User: How does a small helical binder hold a surface that is greasy in one place and heavily charged right beside it? That is the problem posed by this YciI family protein from Microbacterium. Oily side chains need company away from water, while charged ones need opposite charges or water. These are the two chains to start from.

Target sequence: MDFLITAHDADDAIERRREHRPAHLENVRRVARGGHVRSAGAILDAEGQMVGSTLHVTFPSRRDLQAWLDSDPYTVGQVWQTVSVQEIRLANLSDPAPQ
Starting binder sequence: NFLERALDAAIDALAELMAETAKQIREVQALAAEGSSGELQRMIRILRAELRKYMKLFVAVQRELDAVQEANAKSSSSSSSSSSKQQQ

Computed backbone of the complex, before any changes:
């Protein structure tokens, strides 16, 4: 199942994001090596400051995804204030004609 | 592969400890917001210290798993190249 994750940092999270970023990247890399990550990145403000995260991931279920999110260093370190999870369906852009 | 499974199980256990500790911090933070208490603030500091220990172990065990998986992949590549000799 494909999920789009959009997370926004707490207003006071700049130092916490810096502190927890090494652990967060290790956690993302672990599931990326298992083939669970299609894309991941920071959301930037107009000044280029990291103010959130976006991920496109695959998990067997919403429950499995939530277990992973609950243990993510940005969750447990209170970096993310809000997290949105939506199931998505990827378009097949290799086809020459849309249905 | 049993070492990889043991390390992966340790990572899962650490992830569960981190999530449980974070939940306890949020619960105590909610109580402290209703009526400030030095005891509640001390409890938050203790729980945050525990969380930092678990997070350091989490990173360390993940790096160890990565190293083991790299070593196993190199061994598998050597085995794969010897099997291509049998094609005739």
């Amino acid at each position: 199942m494909d999920f789009l994750i959009t997370a926004h940092d707490a207003d006071d999270a700049i130092e916490r994001r810096r502190e927890h970023r090494p652990a967060h990247l290790e956690n993302v890399r672990r599931v990326a090596r298992g083939g669970h990550v299609r894309s991941a990145g920071a959301i930037l403000d107009a000044e280029g400051q990291m103010v959130g995260s976006t991920l496109h991931v695959t998990f067997p279920s919403r429950r499995d995804l939530q277990a992973w999110l609950d243990s993510d260093p940005y969750t447990v370190g209170q970096v993310w204030q809000t997290v949105s999870v939506q199931e998505i369906r990827l378009a097949n852009l290799s086809d020459p004609a849309p249905q | 592969n049993f070492l990889e499974r043991a390390l992966d199980a340790a990572i899962d256990a650490l992830a569960e400890l981190m999530a449980e500790t974070a939940k306890q911090i949020r619960e105590v933070q909610a109580l402290a917001a209703e009526g400030s208490s030095g005891e509640l603030q001390r409890m938050i500091r203790i729980l945050r210290a525990e969380l930092r220990k678990y997070m350091k172990l989490f990173v360390a065990v993940q790096r160890e798993l990565d190293a083991v998986q790299e070593a196993n992949a190199k061994s598998s590549s050597s085995s794969s190249s010897s099997s291509s000799k049998q094609q005739q």

What does each side bring to the contact?

Model: First, a caution: the structures and binding effects discussed here are all computed, and none has been measured. Most of the target site lies on two helices. One offers Glu19, His20, Ala23, Glu26, Asn27, Arg30 and Arg33; the other offers Asp70, Ser71, Pro73 and Val76, with Gln78 in a loop beyond.

The binder, an 88-residue minibinder, answers with two helices. On its helix 1, Met18 and Ala22 pack against target Val76, Ile11 lies on Arg30, and Gln29 hydrogen-bonds to Gln78. On its helix 2, Leu51 also reaches Val76, Met55 covers His20, Ala23 and Pro73, and Phe58 rests on Asn27. Val59 meets Ala23. Arg63 forms a salt bridge with Glu26, and Asp66 forms one with Arg33, though Asp66 also sits near the like-charged Glu26.

User: Take binder position 62, on helix 2. What does Q62I do, trading an amide for a branched hydrocarbon?

Model: Q62I is predicted to be advantageous, a plain gain, and becomes the current lead. Gln62 packs against target Glu26 and Arg30; Ile62 keeps the contact with Arg30 but not the one with Glu26. A likely reason is that an oily side chain, with no polar group to satisfy, suits this packing position better than an amide.

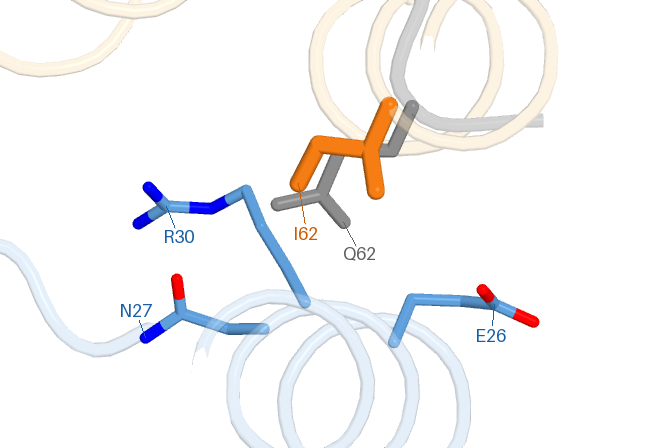
Q62I in close-up, with the old side chain in gray, the new one in orange, and target residues Glu26, Asn27 and Arg30 in blue. The close-ups each come from a single predicted structure, whose polar contacts are dashed; only those that persist from model to model count as bonds in the text.

User: On helix 1, the next candidate carries M18Q. The length is similar, but the side chain becomes polar. How does it fare?

Model: Predicted binding is far weaker, so the lead still has Met18. That methionine packs on target Val76. With Gln18 the model finds no dependable placement for the binder, so no replacement contact can be read. The inference is that a polar amide is a poor partner for the oily Val76.

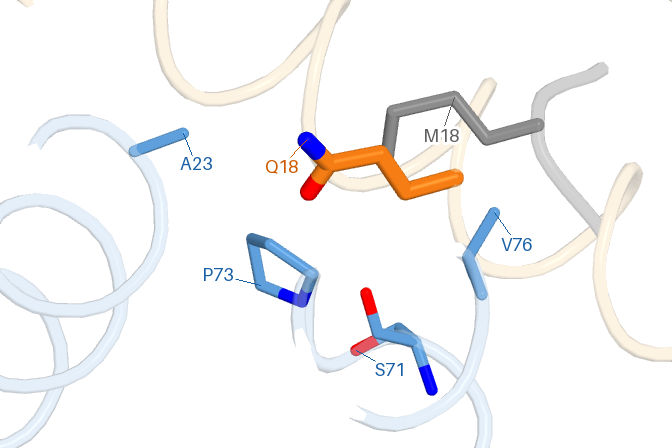
M18Q in close-up, with target residues Ala23, Ser71, Pro73 and Val76.

User: What about I25V, also on helix 1, which removes a single carbon?

Model: It is predicted to be strongly damaging, and Ile25 stays. Ile25 only grazes target Gln78, and the valine version has no trustworthy pose to compare. So slight a contact doesn't account for so large a loss, and the cause remains open.

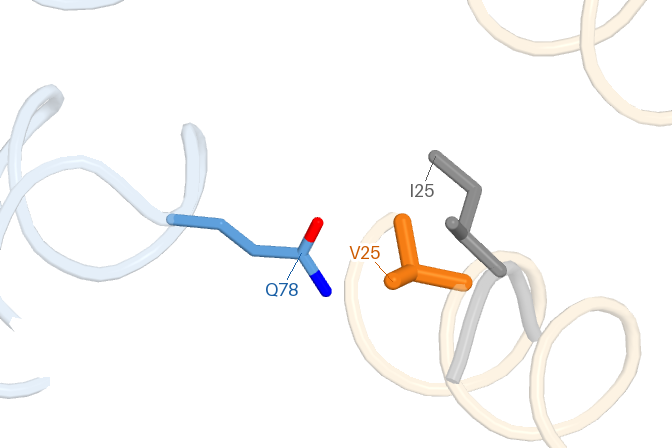
I25V in close-up, the variant laid onto the earlier design's pose, with target residue Gln78.

User: L57E puts a negative charge in place of an oily side chain on helix 2. What does the prediction say?

Model: Predicted affinity rises by a large margin, and L57E joins Q62I in the current lead. Neither Leu57 nor Glu57 makes a steady contact with the target. The one listed change is nearby, where binder Phe58 gives up its packing on Pro73. Losing a contact can't explain a gain, so the interface leaves this improvement unexplained.

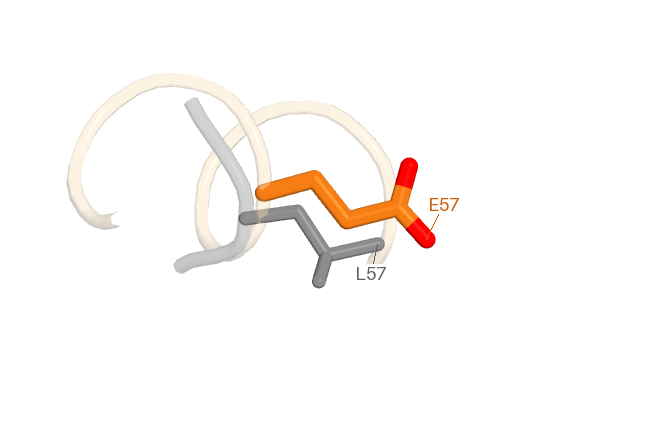
L57E in close-up, where no target residue lies close enough to be drawn.

User: Back at position 62, I62V keeps the branched, oily character but shortens it. Does that matter?

Model: The candidate is predicted to bind worse, so Ile62 is retained. In the current lead's model Ile62 touches both target Glu26 and Arg30, and Val62 does the same, so the list of contacts doesn't separate them. Valine is smaller, and one inference is that it fills the space there less fully.

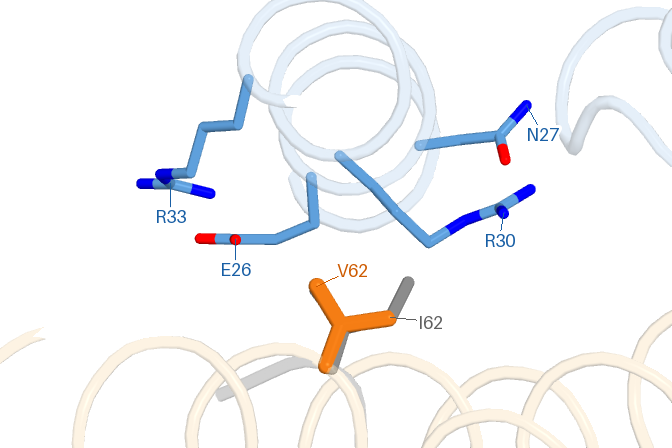
I62V in close-up, with target residues Glu26, Asn27, Arg30 and Arg33.

User: Consider R63K on helix 2, one positive side chain for another.

Model: This substitution is predicted to be tolerated, with essentially no change, and the lead keeps Arg63. The arginine forms a salt bridge with target Glu26; Lys63 packs against the same residue without a listed salt bridge. Binder Ala19 also loses its contact with Ser71. Probably the retained positive charge still suits an acidic neighbor.

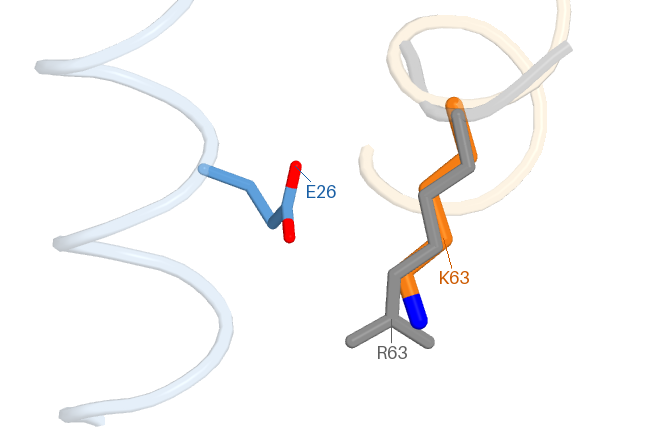
R63K in close-up, with target residue Glu26.

User: Position 52, on helix 2, holds another arginine. What if a candidate makes it aromatic, with R52Y?

Model: A large predicted loss follows, and Arg52 remains. Arg52 forms a salt bridge with target Glu19, whereas Tyr52 touches that residue only lightly. The missing charge pair may not be the whole story; a bulky aromatic ring may simply fit this position poorly.

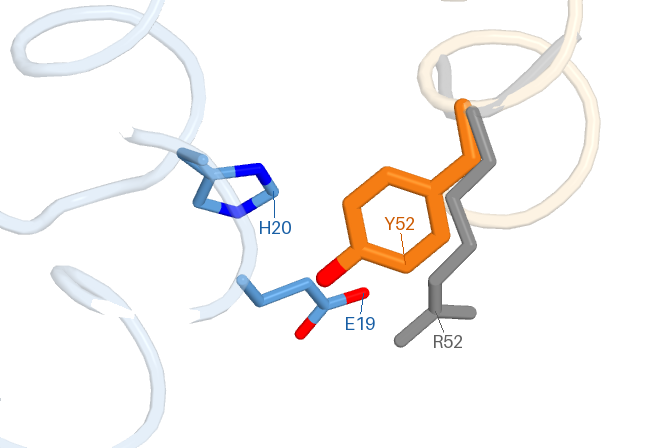
R52Y in close-up, with target residues Glu19 and His20.

User: M55V swaps a long, flexible side chain on helix 2 for a short, branched one. Which way does it go?

Model: Predicted binding is weaker, and Met55 stays in the lead. Methionine covers target His20, Ala23 and Pro73; Val55 meets Pro73 and Val76 instead, and the whole binder shifts. Asp12 gains a salt bridge with Arg30, Ala15 reaches Arg30 and Leu51 reaches Ser71, but Ile11 leaves Arg30, Met18 leaves Val76 and Ala19 leaves Ser71. Valine's smaller size may leave this position underfilled.

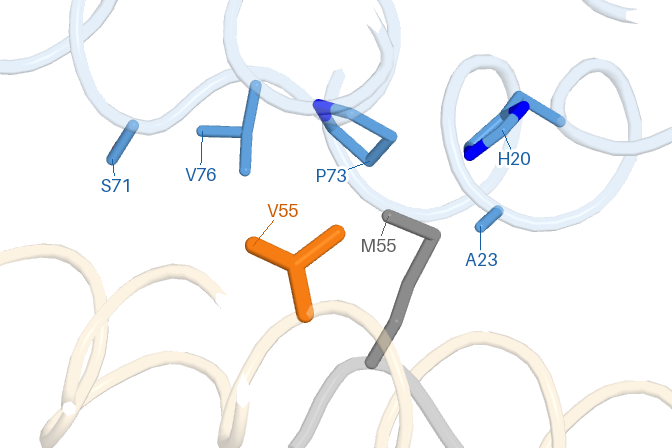
M55V in close-up, with target residues His20, Ala23, Ser71, Pro73 and Val76.

User: Now a small residue grows slightly: A19V, on helix 1.

Model: Predicted affinity is practically unchanged, so Ala19 is kept. The alanine packs on target Asp70 and Ser71. Val19 packs on Trp68 in a shifted pose, where Met18 and Ala22 trade Val76 for Ser71 and Asp70 respectively, and Ala15 replaces Ile11 against Arg30. The contacts gained and lost may roughly offset each other.

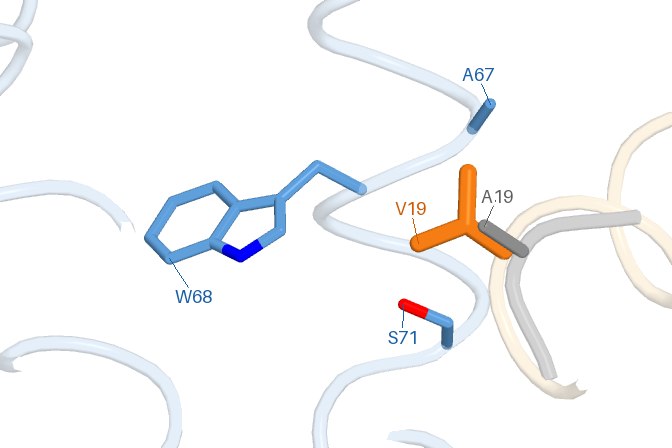
A19V in close-up, the old binder laid onto the new pose, with target residues Ala67, Trp68 and Ser71.

User: M55I returns to position 55 with a branched side chain one carbon larger than valine. What happens?

Model: M55I is predicted to bind better, a plain gain, and the current lead now carries Q62I/L57E/M55I. Met55's contacts with target His20, Ala23 and Pro73 give way to packing on Val76. Arg63 adds packing on Glu26, while Ile62 drops its own contact there. Fewer residues are touched at position 55, so the contacts don't explain the gain; perhaps isoleucine's oily bulk suits Val76 where the smaller valine falls short.

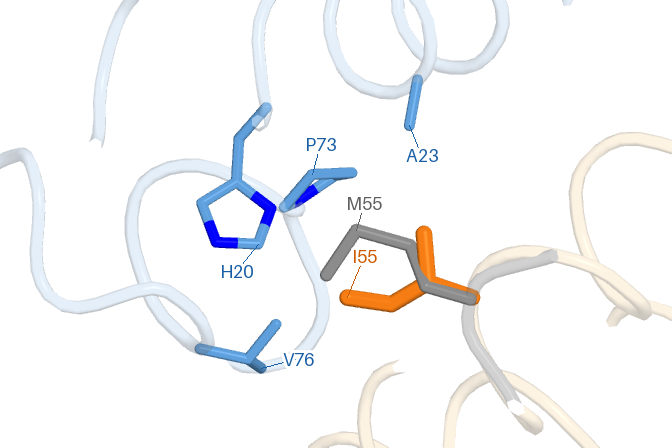
M55I in close-up, with target residues His20, Ala23, Pro73 and Val76.

User: F58W enlarges an aromatic side chain on helix 2. Does more surface help?

Model: No, predicted binding is weaker, and Phe58 stays. Phenylalanine packs on target Asn27, and Trp58 spreads over Ala23, Asn27 and Pro73. The binder shifts as well: Arg48 gains a hydrogen bond to Gln78, and Ala19 loses Asp70. Extra contacts don't guarantee a better fit, and the larger ring system may be what displaces the binder.

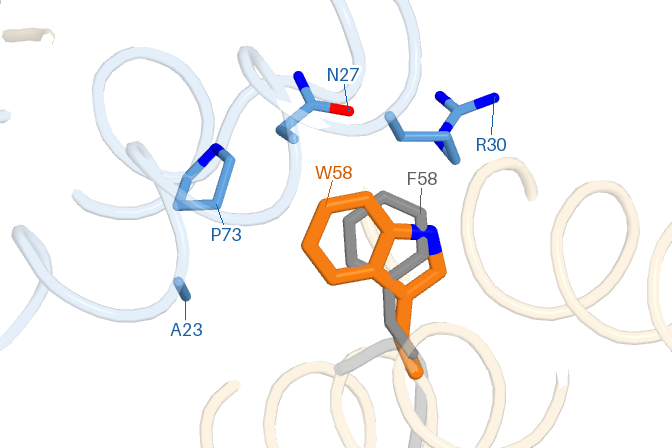
F58W in close-up, with target residues Ala23, Asn27, Arg30 and Pro73.

User: And I11W, which puts a large aromatic on helix 1?

Model: It is predicted to be badly damaging, so Ile11 is retained. Isoleucine packs on target Arg30. For Trp11 the model gives no reliable arrangement, and its contacts are unknown. Tryptophan's much greater bulk is a plausible reason.

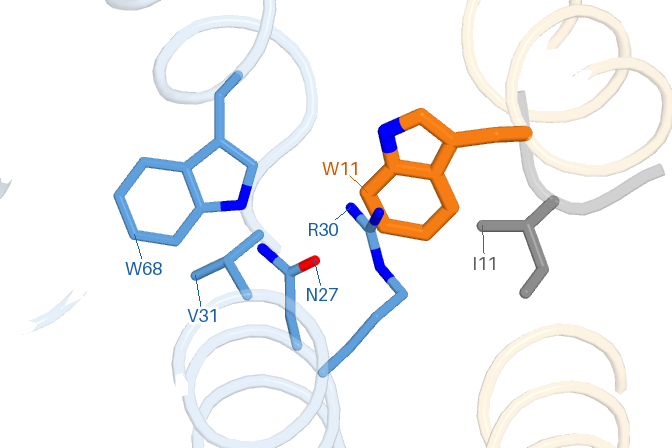
I11W in close-up, the variant laid onto the earlier design's pose, with target residues Asn27, Arg30, Val31 and Trp68.

User: K85Q sits in the loop near the end of the chain and removes a positive charge. What is the effect?

Model: Predicted affinity falls sharply, and Lys85 stays. Yet neither side chain makes a steady contact with the target. The only listed difference is that binder Arg63 no longer packs on Glu26. That is thin evidence for such a large effect, so the reason is unclear.

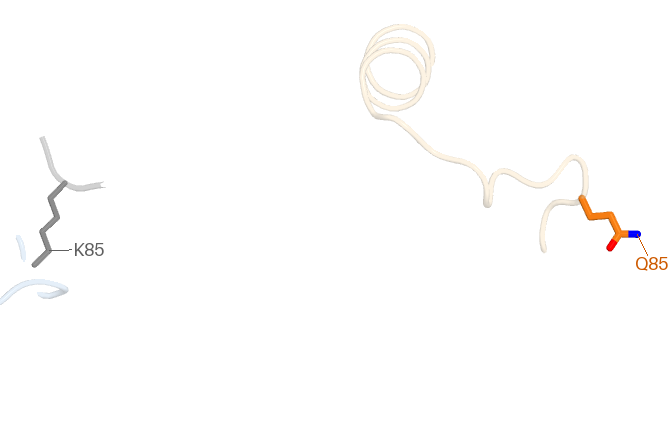
K85Q in close-up, the old binder laid onto the new pose, where no target residue lies close enough to be drawn.

User: R26K, on helix 1, preserves the charge. How is it received?

Model: It is predicted to be tolerated, with no real difference, and Arg26 remains in the lead. Both the arginine and Lys26 brush target Gln78 only lightly. Both are long and positively charged, which may be why they are interchangeable here.

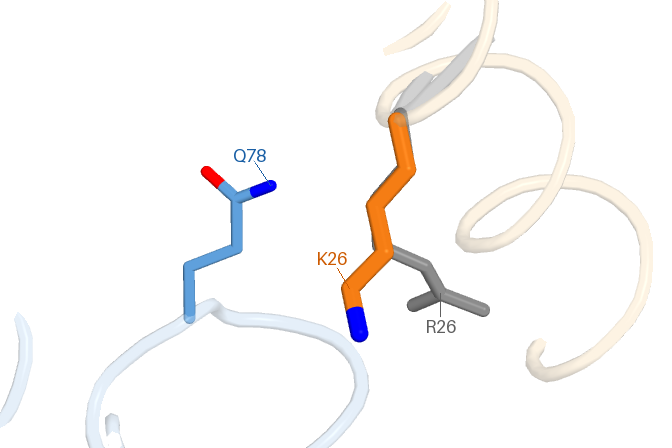
R26K in close-up, with target residue Gln78.

User: What does a charge do at position 11, with I11R?

Model: It brings a large predicted loss, and Ile11 is kept. The isoleucine's packing on target Arg30 has no readable successor, because the model doesn't place this variant with confidence. Like charges repel, so a second arginine is probably unwelcome beside Arg30.

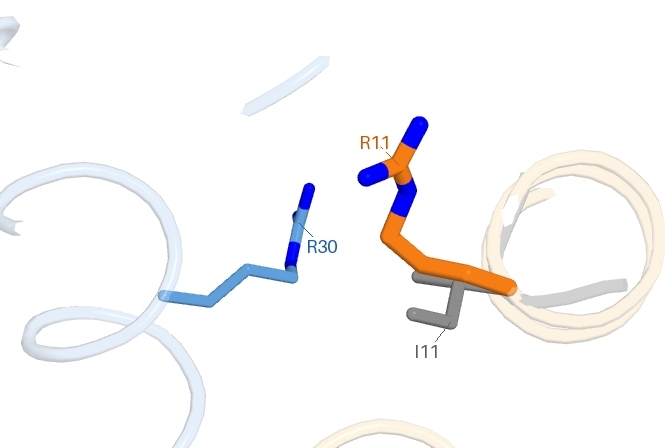
I11R in close-up, the variant laid onto the earlier design's pose, with target residue Arg30.

User: At position 26 again, R26H offers a shorter, aromatic side chain that is mostly uncharged at neutral pH.

Model: This candidate is predicted to bind far worse, so Arg26 stays. Arginine's light touch on target Gln78 is the only contact to compare, since the histidine version has no dependable pose. Losing that touch seems too little to explain the drop; the loss of a long, positive side chain may contribute.

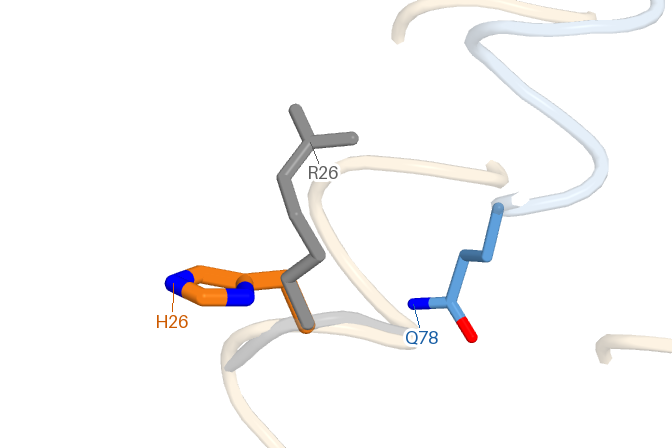
R26H in close-up, the variant laid onto the earlier design's pose, with target residue Gln78.

User: And R52N, which replaces the arginine at position 52 with a small, neutral, polar residue?

Model: Predicted binding holds about level, and the lead keeps Arg52. The salt bridge with target Glu19 disappears, leaving Asn52 with faint contacts to Glu19 and His20. That charge pair therefore seems dispensable in the model, which makes tyrosine's bulk or aromatic character the likelier problem at this position.

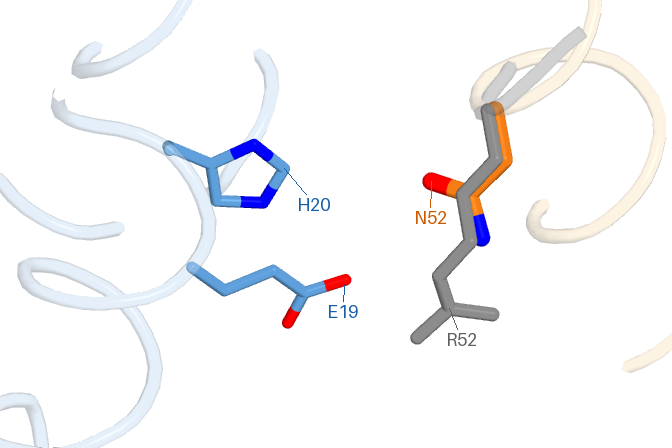
R52N in close-up, with target residues Glu19 and His20.

User: Which design stands as the overall best?

Model: The one carrying Q62I/L57E/M55I, which is predicted to bind far better than the starting design.

Best binder sequence: NFLERALDAAIDALAELMAETAKQIREVQALAAEGSSGELQRMIRILRAELRKYIKEFVAVIRELDAVQEANAKSSSSSSSSSSKQQQ

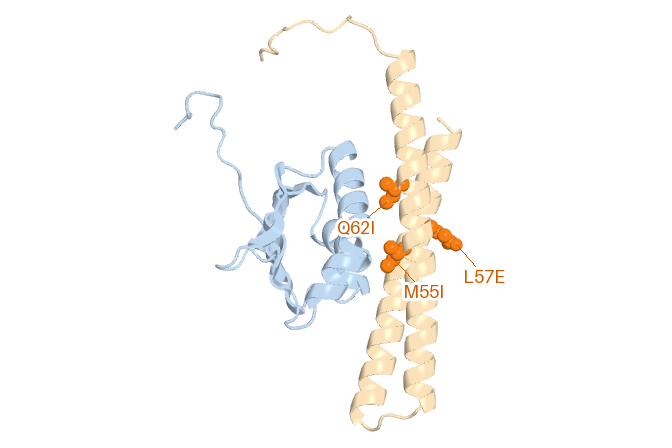
The whole final complex, with the target in pale blue, the binder in pale orange, and the side chains that differ from the start as orange spheres.

User: So what does this target want from a binder?

Model: The predictions favor an oily center around target Val76, built from Met18, Ala22, Leu51 and Ile55. Glutamine at 18 is strongly disfavored, and at 55 isoleucine is preferred to methionine, with valine worse than either.

Beside Arg30, they favor isoleucine at both 11 and 62. Tryptophan or arginine at 11 is costly, and at 62 both glutamine and valine rank lower. Phenylalanine is favored over tryptophan at 58, near Asn27, while position 19 accepts alanine or valine.

Around this center, charges should be matched. A positive residue at 63 suits Glu26, with arginine and lysine about equal. Asp66 pairs with Arg33, and Gln29 hydrogen-bonds to Gln78, but neither was varied, so their importance is untested. At 52, arginine and asparagine serve equally, and tyrosine is best avoided.

Some preferences lie outside the clear contacts: glutamate at 57, isoleucine at 25, a long positive side chain at 26 and lysine at 85. The predictions favor keeping these, though the interface doesn't show why. The broader advice is to match oil with oil and charge with opposite charge, and not to assume that a bigger side chain or a longer list of contacts will bring stronger predicted binding.